# Side-chain changes in a nanobody against a tick alpha-macroglobulin domain

The target is an alpha-macroglobulin receptor-binding domain-containing protein from hard ticks (Ixodidae), of which the sequence here may be a single domain. Its site spans a helix and neighbouring strands and loops, with several acidic side chains.

Target sequence: METHLTFQDTVLGLQALAAFATFVSKDPVDITVKVDGNGISESYNLKEDTKLVVQEKKVVRLPNKLTSEATGPGCALVSTTLKYNVHAASKSEGFELTATPSQEATDCSDLKLNISIRYDGKKPSNMAVLELKLLSGYVPDENHIYSLYRGKDVKLKRHEVEKNQVNFYFEEITSENKRFDVRLHREFAIEDAKPATVKVYDYYEQENSNSVPYSLVVPC

Starting nanobody (VHH) sequence: QVQLQESGGGLVQSGGSLRLSCAASRNIRLFKAVGWYRQAPGNQRELVASISYDGDTDYVDSVKGRFTISRDIAENTVYLQMNSLNPEDTAVYYCKGERYYSGKEYDYWGKGTQVTVSS

Predicted starting complex, target first:
Amino acid sequence: METHLTFQDTVLGLQALAAFATFVSKDPVDITVKVDGNGISESYNLKEDTKLVVQEKKVVRLPNKLTSEATGPGCALVSTTLKYNVHAASKSEGFELTATPSQEATDCSDLKLNISIRYDGKKPSNMAVLELKLLSGYVPDENHIYSLYRGKDVKLKRHEVEKNQVNFYFEEITSENKRFDVRLHREFAIEDAKPATVKVYDYYEQENSNSVPYSLVVPC
Amino acid sequence: QVQLQESGGGLVQSGGSLRLSCAASRNIRLFKAVGWYRQAPGNQRELVASISYDGDTDYVDSVKGRFTISRDIAENTVYLQMNSLNPEDTAVYYCKGERYYSGKEYDYWGKGTQVTVSS
């Protein structure tokens, strides 16, 4: 994800790091740019000796909320560039989620998706929702879903089947891993089934979420 | 559309055996239950045997001990082995699949296969 982080969203590390040179020709510069964030606390001085040097810093610890402040005389151009694979460390605190597909080597008719959810926080989550987007041409095995209500470890509260997804509701998710399988069966052969997403979130605090992709294991 | 195709019917002498097959066009694991029903002329269609998603079987009393329902998940086929047939077993036998799909229940029927038991 490449997003300009502001005080509205989050100050990105690039406000903490980079000065771009549209103002390099500015007269005397004695600016201190202080950058604070997760895993970064730095101060950069732009002075007479360095005013013509473009200073860049990669922010390797992501996701990150960065705050930058510039003090002193002169002007500095700060440019932020976000270049993420959004697959990873945009993770919210709290939910750990995995979705691991498995299939027999040549069998495109059945997919087993092993789901593992844990919530690491001071308390268990509120009611949690797992939204499982379906692969094109696949439908959930609702008979198997109904068996999840009888499992002591899963404690499924409710599920909903919609055209393109299945929603699973849990009273809470704790720090103990909740593991179960969702089985998908092919109804129709669809060209090039694209990856789909599994997302978990707290029903009452929906920014508290995590998501992962899944796809077919064998070429179909 | 899910399609069910029965086969294996025919004419058999009293005391004989037949094996009916019900081939499904879709993954049989999607059915909540698959059952065999029969209908003699002038009668209502009646359940003969069923097999659930979990493999539990059920039979009407008149066929217990003589008929066996089974399935082959890899072949998407449900079978009815009929032994010790008598003329009262003469009927058209239908395969029925019951399925949840998008939260709704659907019933699917085959076209039927004739079983005739001669004395």
């Amino acid at each position: 994800m490449e997003t300009h982080l502001t005080f509205q969203d989050t100050v990105l590390g690039l406000q903490a790091l980079a000065a771009f040179a549209t103002f390099v020709s500015k007269d005397p510069v004695d600016i201190t740019v202080k950058v604070d964030g997760n895993g970064i606390s730095e101060s950069y001085n732009l002075k007479e000796d360095t005013k013509l040097v473009v200073q860049e810093k990669k922010v390797v610890r992501l996701p990150n909320k960065l705050t930058s402040e510039a003090t002193g005389p002169g002007c500095a151009l700060v440019s932020t560039t976000l270049k993420y694979n959004v697959h990873a460390a945009s993770k919210s605190e709290g939910f750990e989620l995995t979705a691991t597909p498995s299939q027999e080597a040549t069998d495109c008719s059945d997919l087993k998706l092993n789901i593992s959810i844990r919530y690491d926080g001071k308390k268990p989550s509120n009611m949690a929702v797992l939204e499982l987007k379906l692969l094109s041409g696949y439908v959930p095995d609702e008979n198997h879903i109904y068996s999840l209500y009888r499992g002591k470890d899963v404690k499924l509260k409710r599920h909903e089947v919609e055209k393109n997804q299945v929603n699973f509701y849990f009273e809470e998710i704790t720090s103990e891993n909740k593991r179960f399988d969702v089985r998908l069966h092919r109804e129709f052969a669809i060209e090039d089934a694209k990856p789909a997403t599994v997302k978990v979130y707290d029903y009452y605090e929906q920014e508290n979420s995590n998501s992962v992709p899944y796809s077919l294991v064998v070429p179909c | 559309q899910v399609q069910l195709q029965e086969s294996g019917g025919g004419l058999v002498q009293s005391g004989g055996s037949l094996r009916l097959s019900c081939a499904a066009s879709r993954n049989i694991r999607l059915f909540k239950a698959v059952g065999w029903y029969r209908q003699a002329p002038g009668n209502q269609r009646e359940l003969v045997a069923s097999i659930s998603y979990d493999g539990d079987t059920d039979y009407v009393d008149s066929v217990k001990g003589r008929f066996t329902i089974s399935r082959d998940i890899a072949e998407n086929t449900v079978y009815l082995q009929m032994n010790s047939l008598n003329p009262e077993d003469t009927a058209v036998y239908y395969c029925k699949g019951e399925r949840y799909y998008s939260g709704k229940e659907y019933d699917y029927w085959g076209k039927g296969t004739q079983v005739t038991v001669s004395s």

All structures are modelled, and every binding outcome is a prediction drawn from them, not a measurement. Numbering runs sequentially along each chain and follows no antibody scheme.

In the starting binder's CDR1 loop, Asn27 hydrogen-bonds to target Asp110, Arg29 rests on target His185, and Leu30 lies against target Val139 and His185. Binder Leu30 and Phe31 form backbone hydrogen bonds with target Asn143. In CDR2, Tyr53 meets target Asp141 and Asn143. In CDR3, Arg99 forms a salt bridge with target Glu187, Tyr100 covers target Glu142 and Tyr146, and Ser102 and Gly103 make backbone hydrogen bonds to that same Glu142.

Each trial changes the reference, meaning the best design so far, and is compared with it.

## Trial 1: Arg26Lys/Tyr53Leu/Ser102Gly

For Arg26Lys/Tyr53Leu/Ser102Gly, the predicted result is a loss of binding relative to the starting design, which remains the reference. Binder Arg26 only grazes target Glu187 and Phe188, whereas Tyr53 hydrogen-bonds to target Asp141 and the Ser102 backbone bonds to target Glu142. The variant cannot be placed reliably on the target. Leucine lacks tyrosine's hydroxyl and glycine may loosen CDR3, but the changes cannot be judged separately.

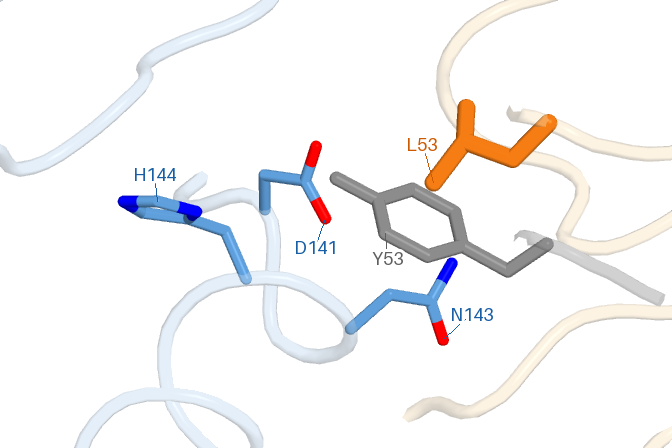
Tyr53Leu is shown near target Asp141, Asn143 and His144, with the old side chain gray, the new one orange and target residues blue. The close-ups each come from a single predicted structure, whose polar contacts are dashed; some don't hold up in repeat predictions, and the text doesn't count them.

## Trial 2: Leu30Phe

Introducing Leu30Phe decreases the binder's predicted affinity, and the change is dropped. Leucine fits against target Val139 and His185 while its backbone bonds to target Asn143. With phenylalanine, no dependable binding arrangement emerges. Both residues are hydrophobic, so the larger, rigid ring is the likely difficulty.

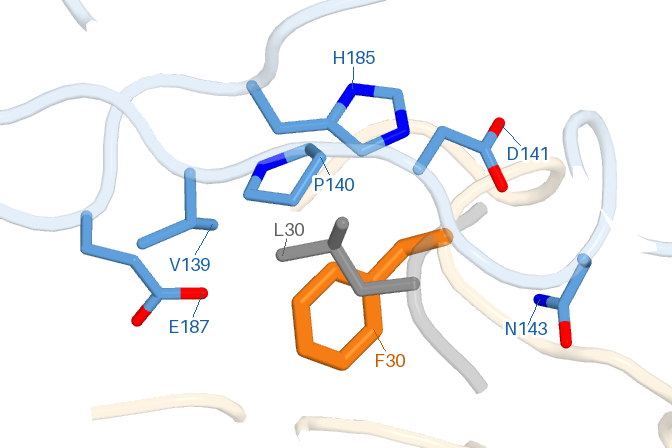
Leu30Phe is shown among target Val139, Asp141, Asn143 and His185.

## Trial 3: Leu30Gly/Tyr101Pro

Were the binder to take on Leu30Gly/Tyr101Pro, weaker binding would be expected, so the reference stands. Glycine removes the side chain that meets target Val139 and His185, and proline replaces a tyrosine that only brushes target Val139 and Glu142. The variant's position is uncertain. Lost packing or altered backbone flexibility in either loop could be responsible.

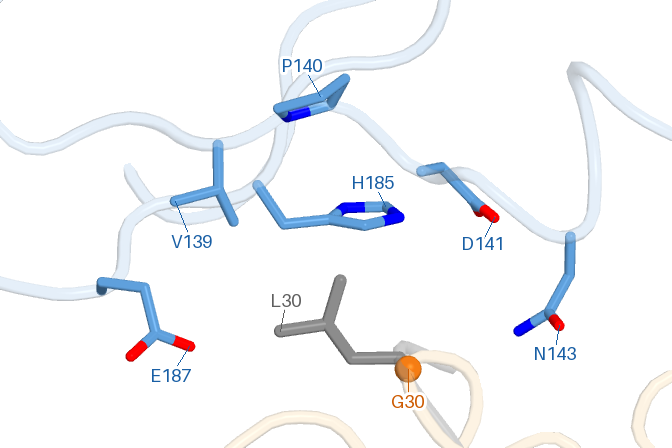
Leu30Gly is laid onto the reference pose beside target Val139, Asn143 and His185.

## Trial 4: Arg26Lys/Tyr100His/Tyr101Met

The Arg26Lys/Tyr100His/Tyr101Met variant shows improved predicted binding and becomes the reference. Binder Lys26 lies against target Glu187 and hydrogen-bonds to its backbone, where arginine hardly makes contact. Binder His100 gives up tyrosine's packing against target Glu142, but stays on target Tyr146 and adds a hydrogen bond to it. Binder Met101 remains peripheral, and Leu30 loses its backbone bond to target Asn143. The new polar contacts may outweigh the losses, though no single change can be credited.

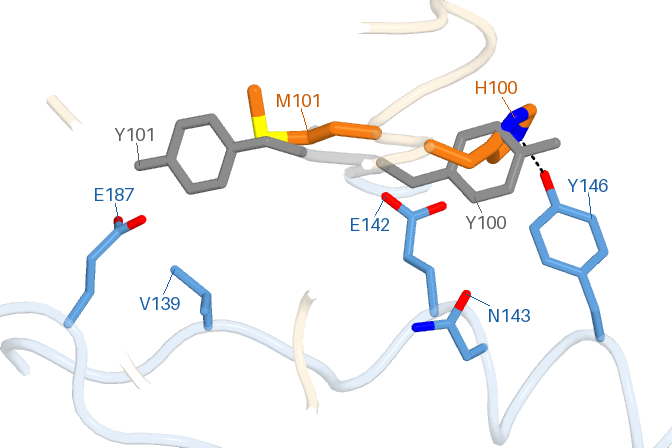
Tyr100His and Tyr101Met are shown with target Val139, Glu142 and Tyr146.

## Trial 5: Tyr53His/Arg99Leu

In the model, Tyr53His/Arg99Leu appears to compromise binding severely, and it is not kept. In the reference, Tyr53 engages target Asp141 and Asn143, and Arg99 pairs with target Glu187. The variant yields no trustworthy complex. Leucine cannot form that salt bridge, and histidine may be too short to reproduce tyrosine's hydrogen bond, so either change could contribute.

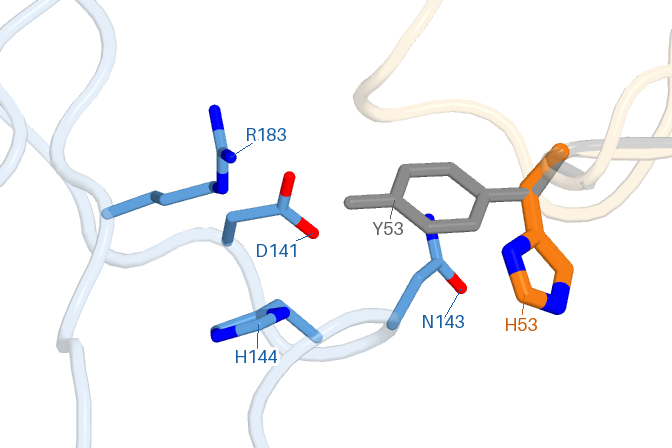
Tyr53His is overlaid on the reference pose near target Asp141, Asn143 and Arg183.

## Trial 6: Lys32Tyr/Ser102Ile

When binding is computed for Lys32Tyr/Ser102Ile, the result is a large loss relative to the reference, which stays in place. Binder Lys32 has only marginal contact with target Asn143, while Ser102 bonds through its backbone to target Glu142. The new contacts cannot be read with confidence. Bulky isoleucine may distort the CDR3 backbone, and removing a positive charge near an acidic site may add to the cost.

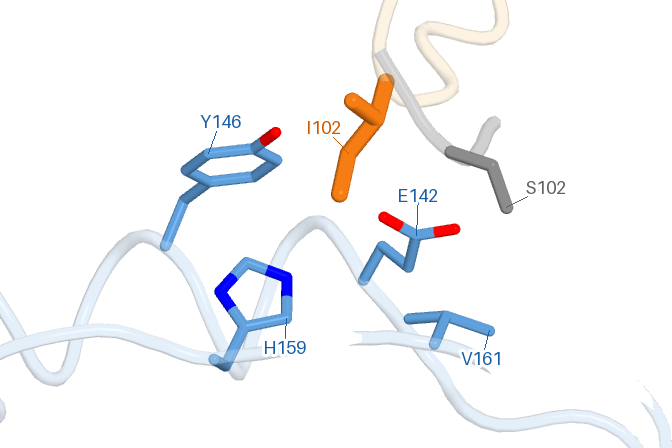
Ser102Ile is shown with target Glu142, Tyr146, His159 and Val161.

## Trial 7: Lys32Thr/Asp54Thr

Introducing Lys32Thr/Asp54Thr lowers predicted affinity, and neither change is retained. Binder Lys32 and Asp54 only skim target Asn143 and Arg150, respectively, yet the variant has no reliable placement. These faint contacts do not explain the loss.

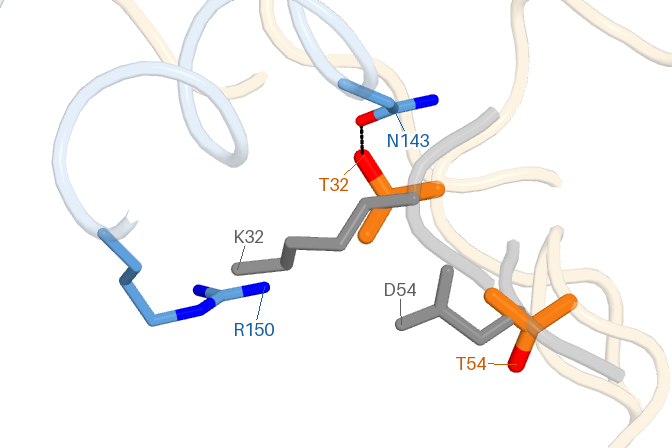
Lys32Thr and Asp54Thr are shown beside target Asn143 and Arg150.

## Trial 8: His100Tyr/Glu105Leu

With His100Tyr/Glu105Leu, the binder would be expected to bind better, and this variant becomes the reference. Restored Tyr100 trades histidine's hydrogen bond to target Tyr146 for packing across target Glu142 and Tyr146. Backbone bonds return from binder Leu30 to target Asn143 and from binder Gly103 to target Glu142. Meanwhile, binder Asn27 loses its packing against target His185, and Arg29 its backbone bond to target Asn143.

Binder position 105 makes no lasting target contact as either residue. The larger ring at 100 is thus a plausible source of the gain, but removing a negative charge from a binder facing an acidic site could also help.

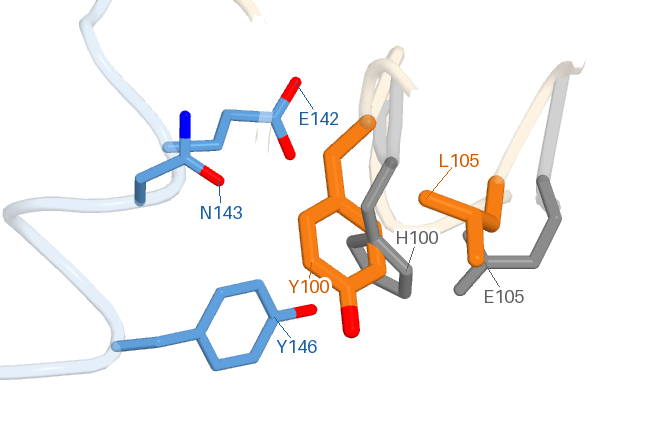
His100Tyr and Glu105Leu are shown with target Glu142, Asn143 and Tyr146.

## Trial 9: Leu30Val

By prediction, Leu30Val appears roughly neutral, so the reference keeps leucine. Valine retains the packing against target His185 and the backbone bond to target Asn143, but no longer rests on target Val139. Elsewhere, binder Lys26 gains a salt bridge with target Glu187. Set beside phenylalanine, this suggests that position 30 accepts a smaller branched aliphatic group more readily than an aromatic ring.

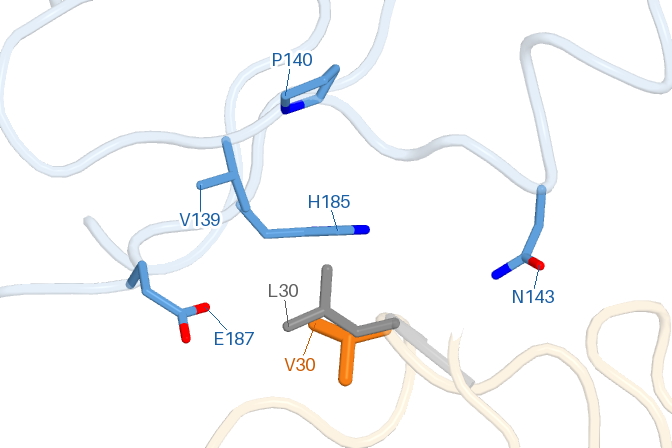
Leu30Val is shown near target Val139, Asn143, His185 and Glu187.

## Trial 10: Tyr53Lys

The Tyr53Lys variant shows greatly reduced predicted binding and is set aside. Tyrosine hydrogen-bonds to target Asp141 and lies across it and target Asn143. Lysine could in principle pair with the aspartate, but the model finds no convincing complex. A flexible positive side chain seems a poor substitute for a flat ring bearing a hydroxyl.

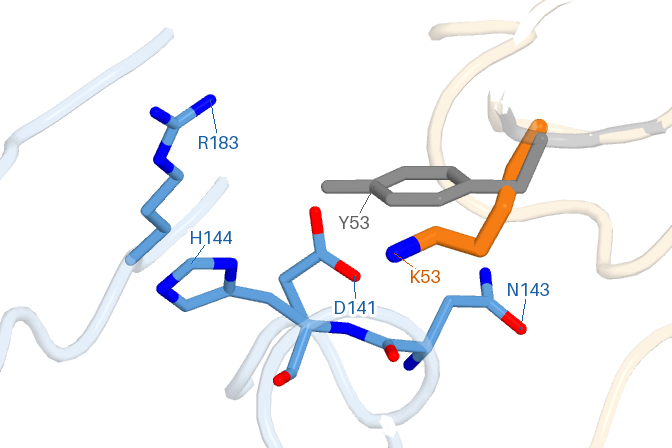
Tyr53Lys is superimposed on the reference pose with target Asp141, Asn143 and Arg183.

## Trial 11: Met101Tyr

In the model, Met101Tyr appears to boost binding, and it is carried forward. Both side chains make only glancing contact with target Glu142, so direct contacts do not explain the gain. Elsewhere, binder Lys26 gains a salt bridge with target Glu187, Leu30 gains packing against target Asp141, and Tyr100 against target Asn143. Tyrosine may act indirectly, by helping to seat the loops.

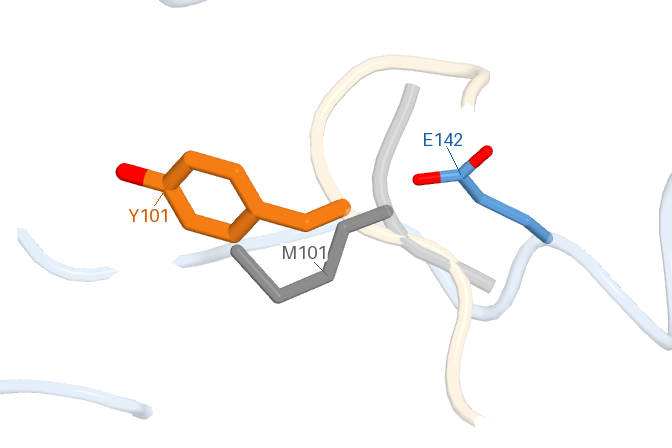
Met101Tyr is shown next to target Glu142.

## Trial 12: Asn27Ser/Arg29Lys

For Asn27Ser/Arg29Lys, the computed result is a gain in binding over the reference, and both changes are kept. By this stage, binder Asn27 scarcely reaches target His185, and Arg29 forms a salt bridge with target Asp110. Serine now settles against the histidine, while lysine preserves the salt bridge and also packs against the aspartate. The smaller side chains may allow a closer fit of CDR1, though their contributions are not separated.

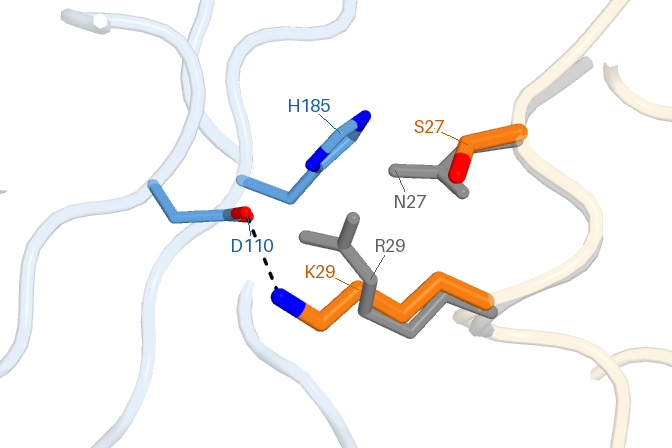
Asn27Ser and Arg29Lys are shown with target Asp110 and His185.

## Trial 13: Leu30Asp/Tyr101Arg

Introducing Leu30Asp/Tyr101Arg sharply decreases predicted affinity, leaving the reference unchanged. Binder Leu30 now lies against target Asp141 and His185, while Tyr101 remains at the edge of target Glu142. The variant's binding geometry is unresolved. Aspartate would put a negative charge beside target Asp141, a likely penalty, although losing Tyr101 may matter too.

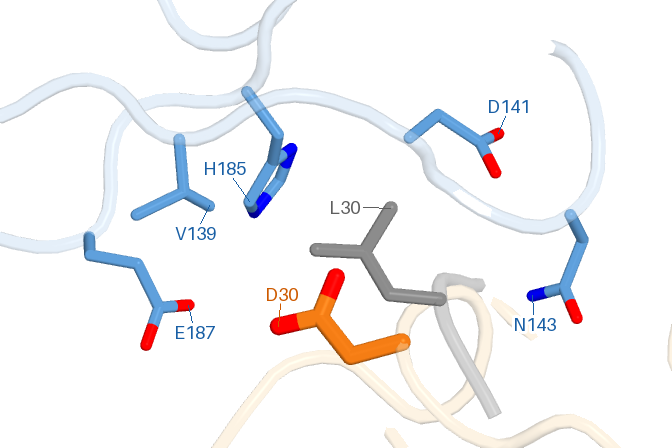
Leu30Asp is laid onto the reference pose among target Val139, Asp141, His185 and Glu187.

## Trial 14: Leu30Asn

Were the binder to adopt Leu30Asn, a large loss of binding would be expected, so leucine stays. Asparagine replaces leucine's contacts with hydrogen bonds to the backbone of target Pro140 and Glu142. Binder Lys29 and Phe31 gain backbone bonds to target Asn143, and Lys29 takes over from Ser27 against target His185. However, binder Tyr53 loses both its hydrogen bond and its packing with target Asp141. The new hydrogen bonds apparently fail to repay the lost nonpolar contact and the disturbance to CDR2.

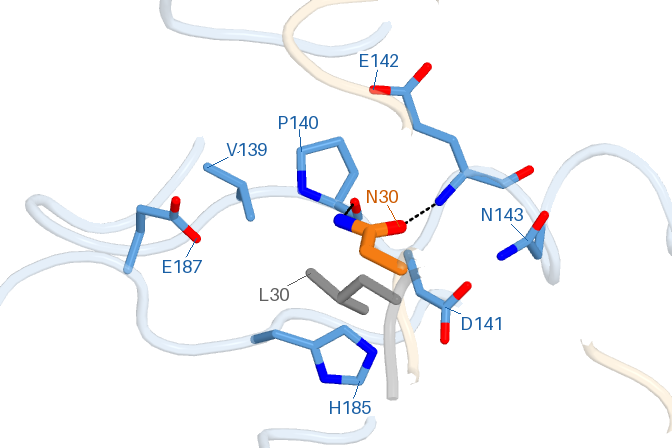
Leu30Asn is shown with target Pro140, Asp141, Glu142, Asn143 and His185.

## Trial 15: Tyr53Arg/Tyr101Phe/Gly103Asn

The Tyr53Arg/Tyr101Phe/Gly103Asn variant shows much weaker predicted binding and is discarded. It removes the binder ring that meets target Asp141 and Asn143, the hydroxyl of peripheral Tyr101, and the glycine whose backbone bonds to target Glu142. No credible pose results. Trial 10 makes position 53 a suspect, but asparagine may also disfavour a loop shape that glycine permits.

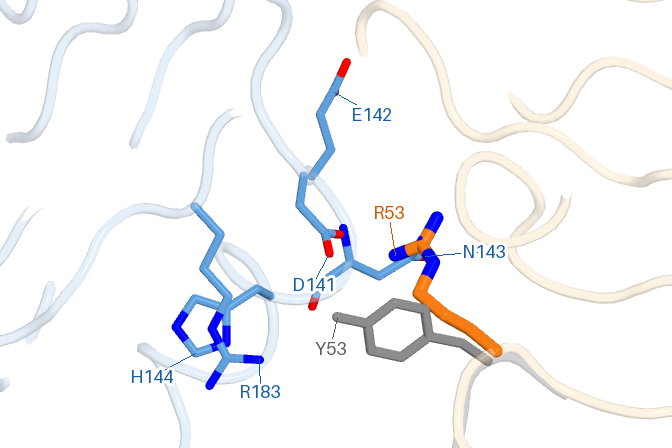
Tyr53Arg is overlaid on the reference pose beside target Asp141, Glu142, Asn143 and Arg183.

## Trial 16: Lys26Arg/Tyr53Arg/Tyr101Thr

As modelled, Lys26Arg/Tyr53Arg/Tyr101Thr appears to compromise binding severely, and the reference holds. Binder Arg26 rests on target Glu187, which Lys26 only brushes in the current reference, and Thr101 is as peripheral as tyrosine. Binder Arg53 forms a salt bridge with target Asp141 and keeps contact with target Asn143, but comes close to positively charged target Arg183. Repulsion and the missing ring may outweigh the salt bridge, although the other changes could share the blame.

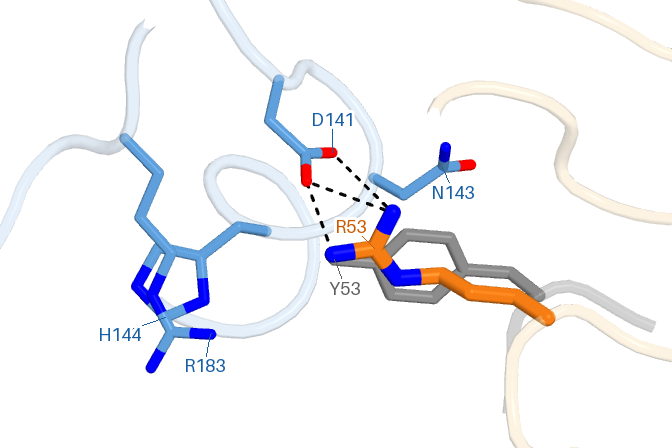
Tyr53Arg is shown with target Asp141, Asn143, His144 and Arg183.

## The resulting design: Arg26Lys/Asn27Ser/Arg29Lys/Glu105Leu

The best design overall comes from trial 12. Its interface is modelled with confidence, and its predicted binding is far better than that of the starting nanobody. Binder positions 100 and 101 have both returned to tyrosine.

Final sequence: QVQLQESGGGLVQSGGSLRLSCAASKSIKLFKAVGWYRQAPGNQRELVASISYDGDTDYVDSVKGRFTISRDIAENTVYLQMNSLNPEDTAVYYCKGERYYSGKLYDYWGKGTQVTVSS

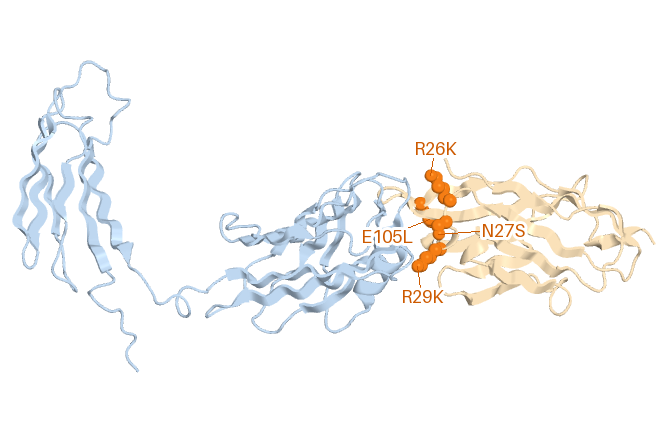
The whole final complex is shown with the target pale blue, the binder pale orange and side chains that differ from the start as orange spheres.

## What this target wants from a binder

The predictions favour a medium-sized aliphatic side chain, leucine or valine, at binder position 30 against target His185, and tyrosine at 53 against target Asp141 and Asn143. In CDR3, the favoured design has Tyr100 across the target helix, Arg99 paired with target Glu187, and small residues at 102 and 103 whose backbones reach target Glu142. Tyrosine is preferred to methionine at 101 despite little direct contact. In CDR1, Ser27 and Lys29 are favoured together, meeting target His185 and Asp110. Binder Lys26 and Leu105 are supported only as parts of combined changes.

The predictions argue against phenylalanine or polar residues at binder position 30 and against a positive charge at 53, even where new hydrogen bonds or a salt bridge form. More tentatively, since these were tried only alongside other changes, they discourage removing the charge at 99 or adding bulk at 102 and 103.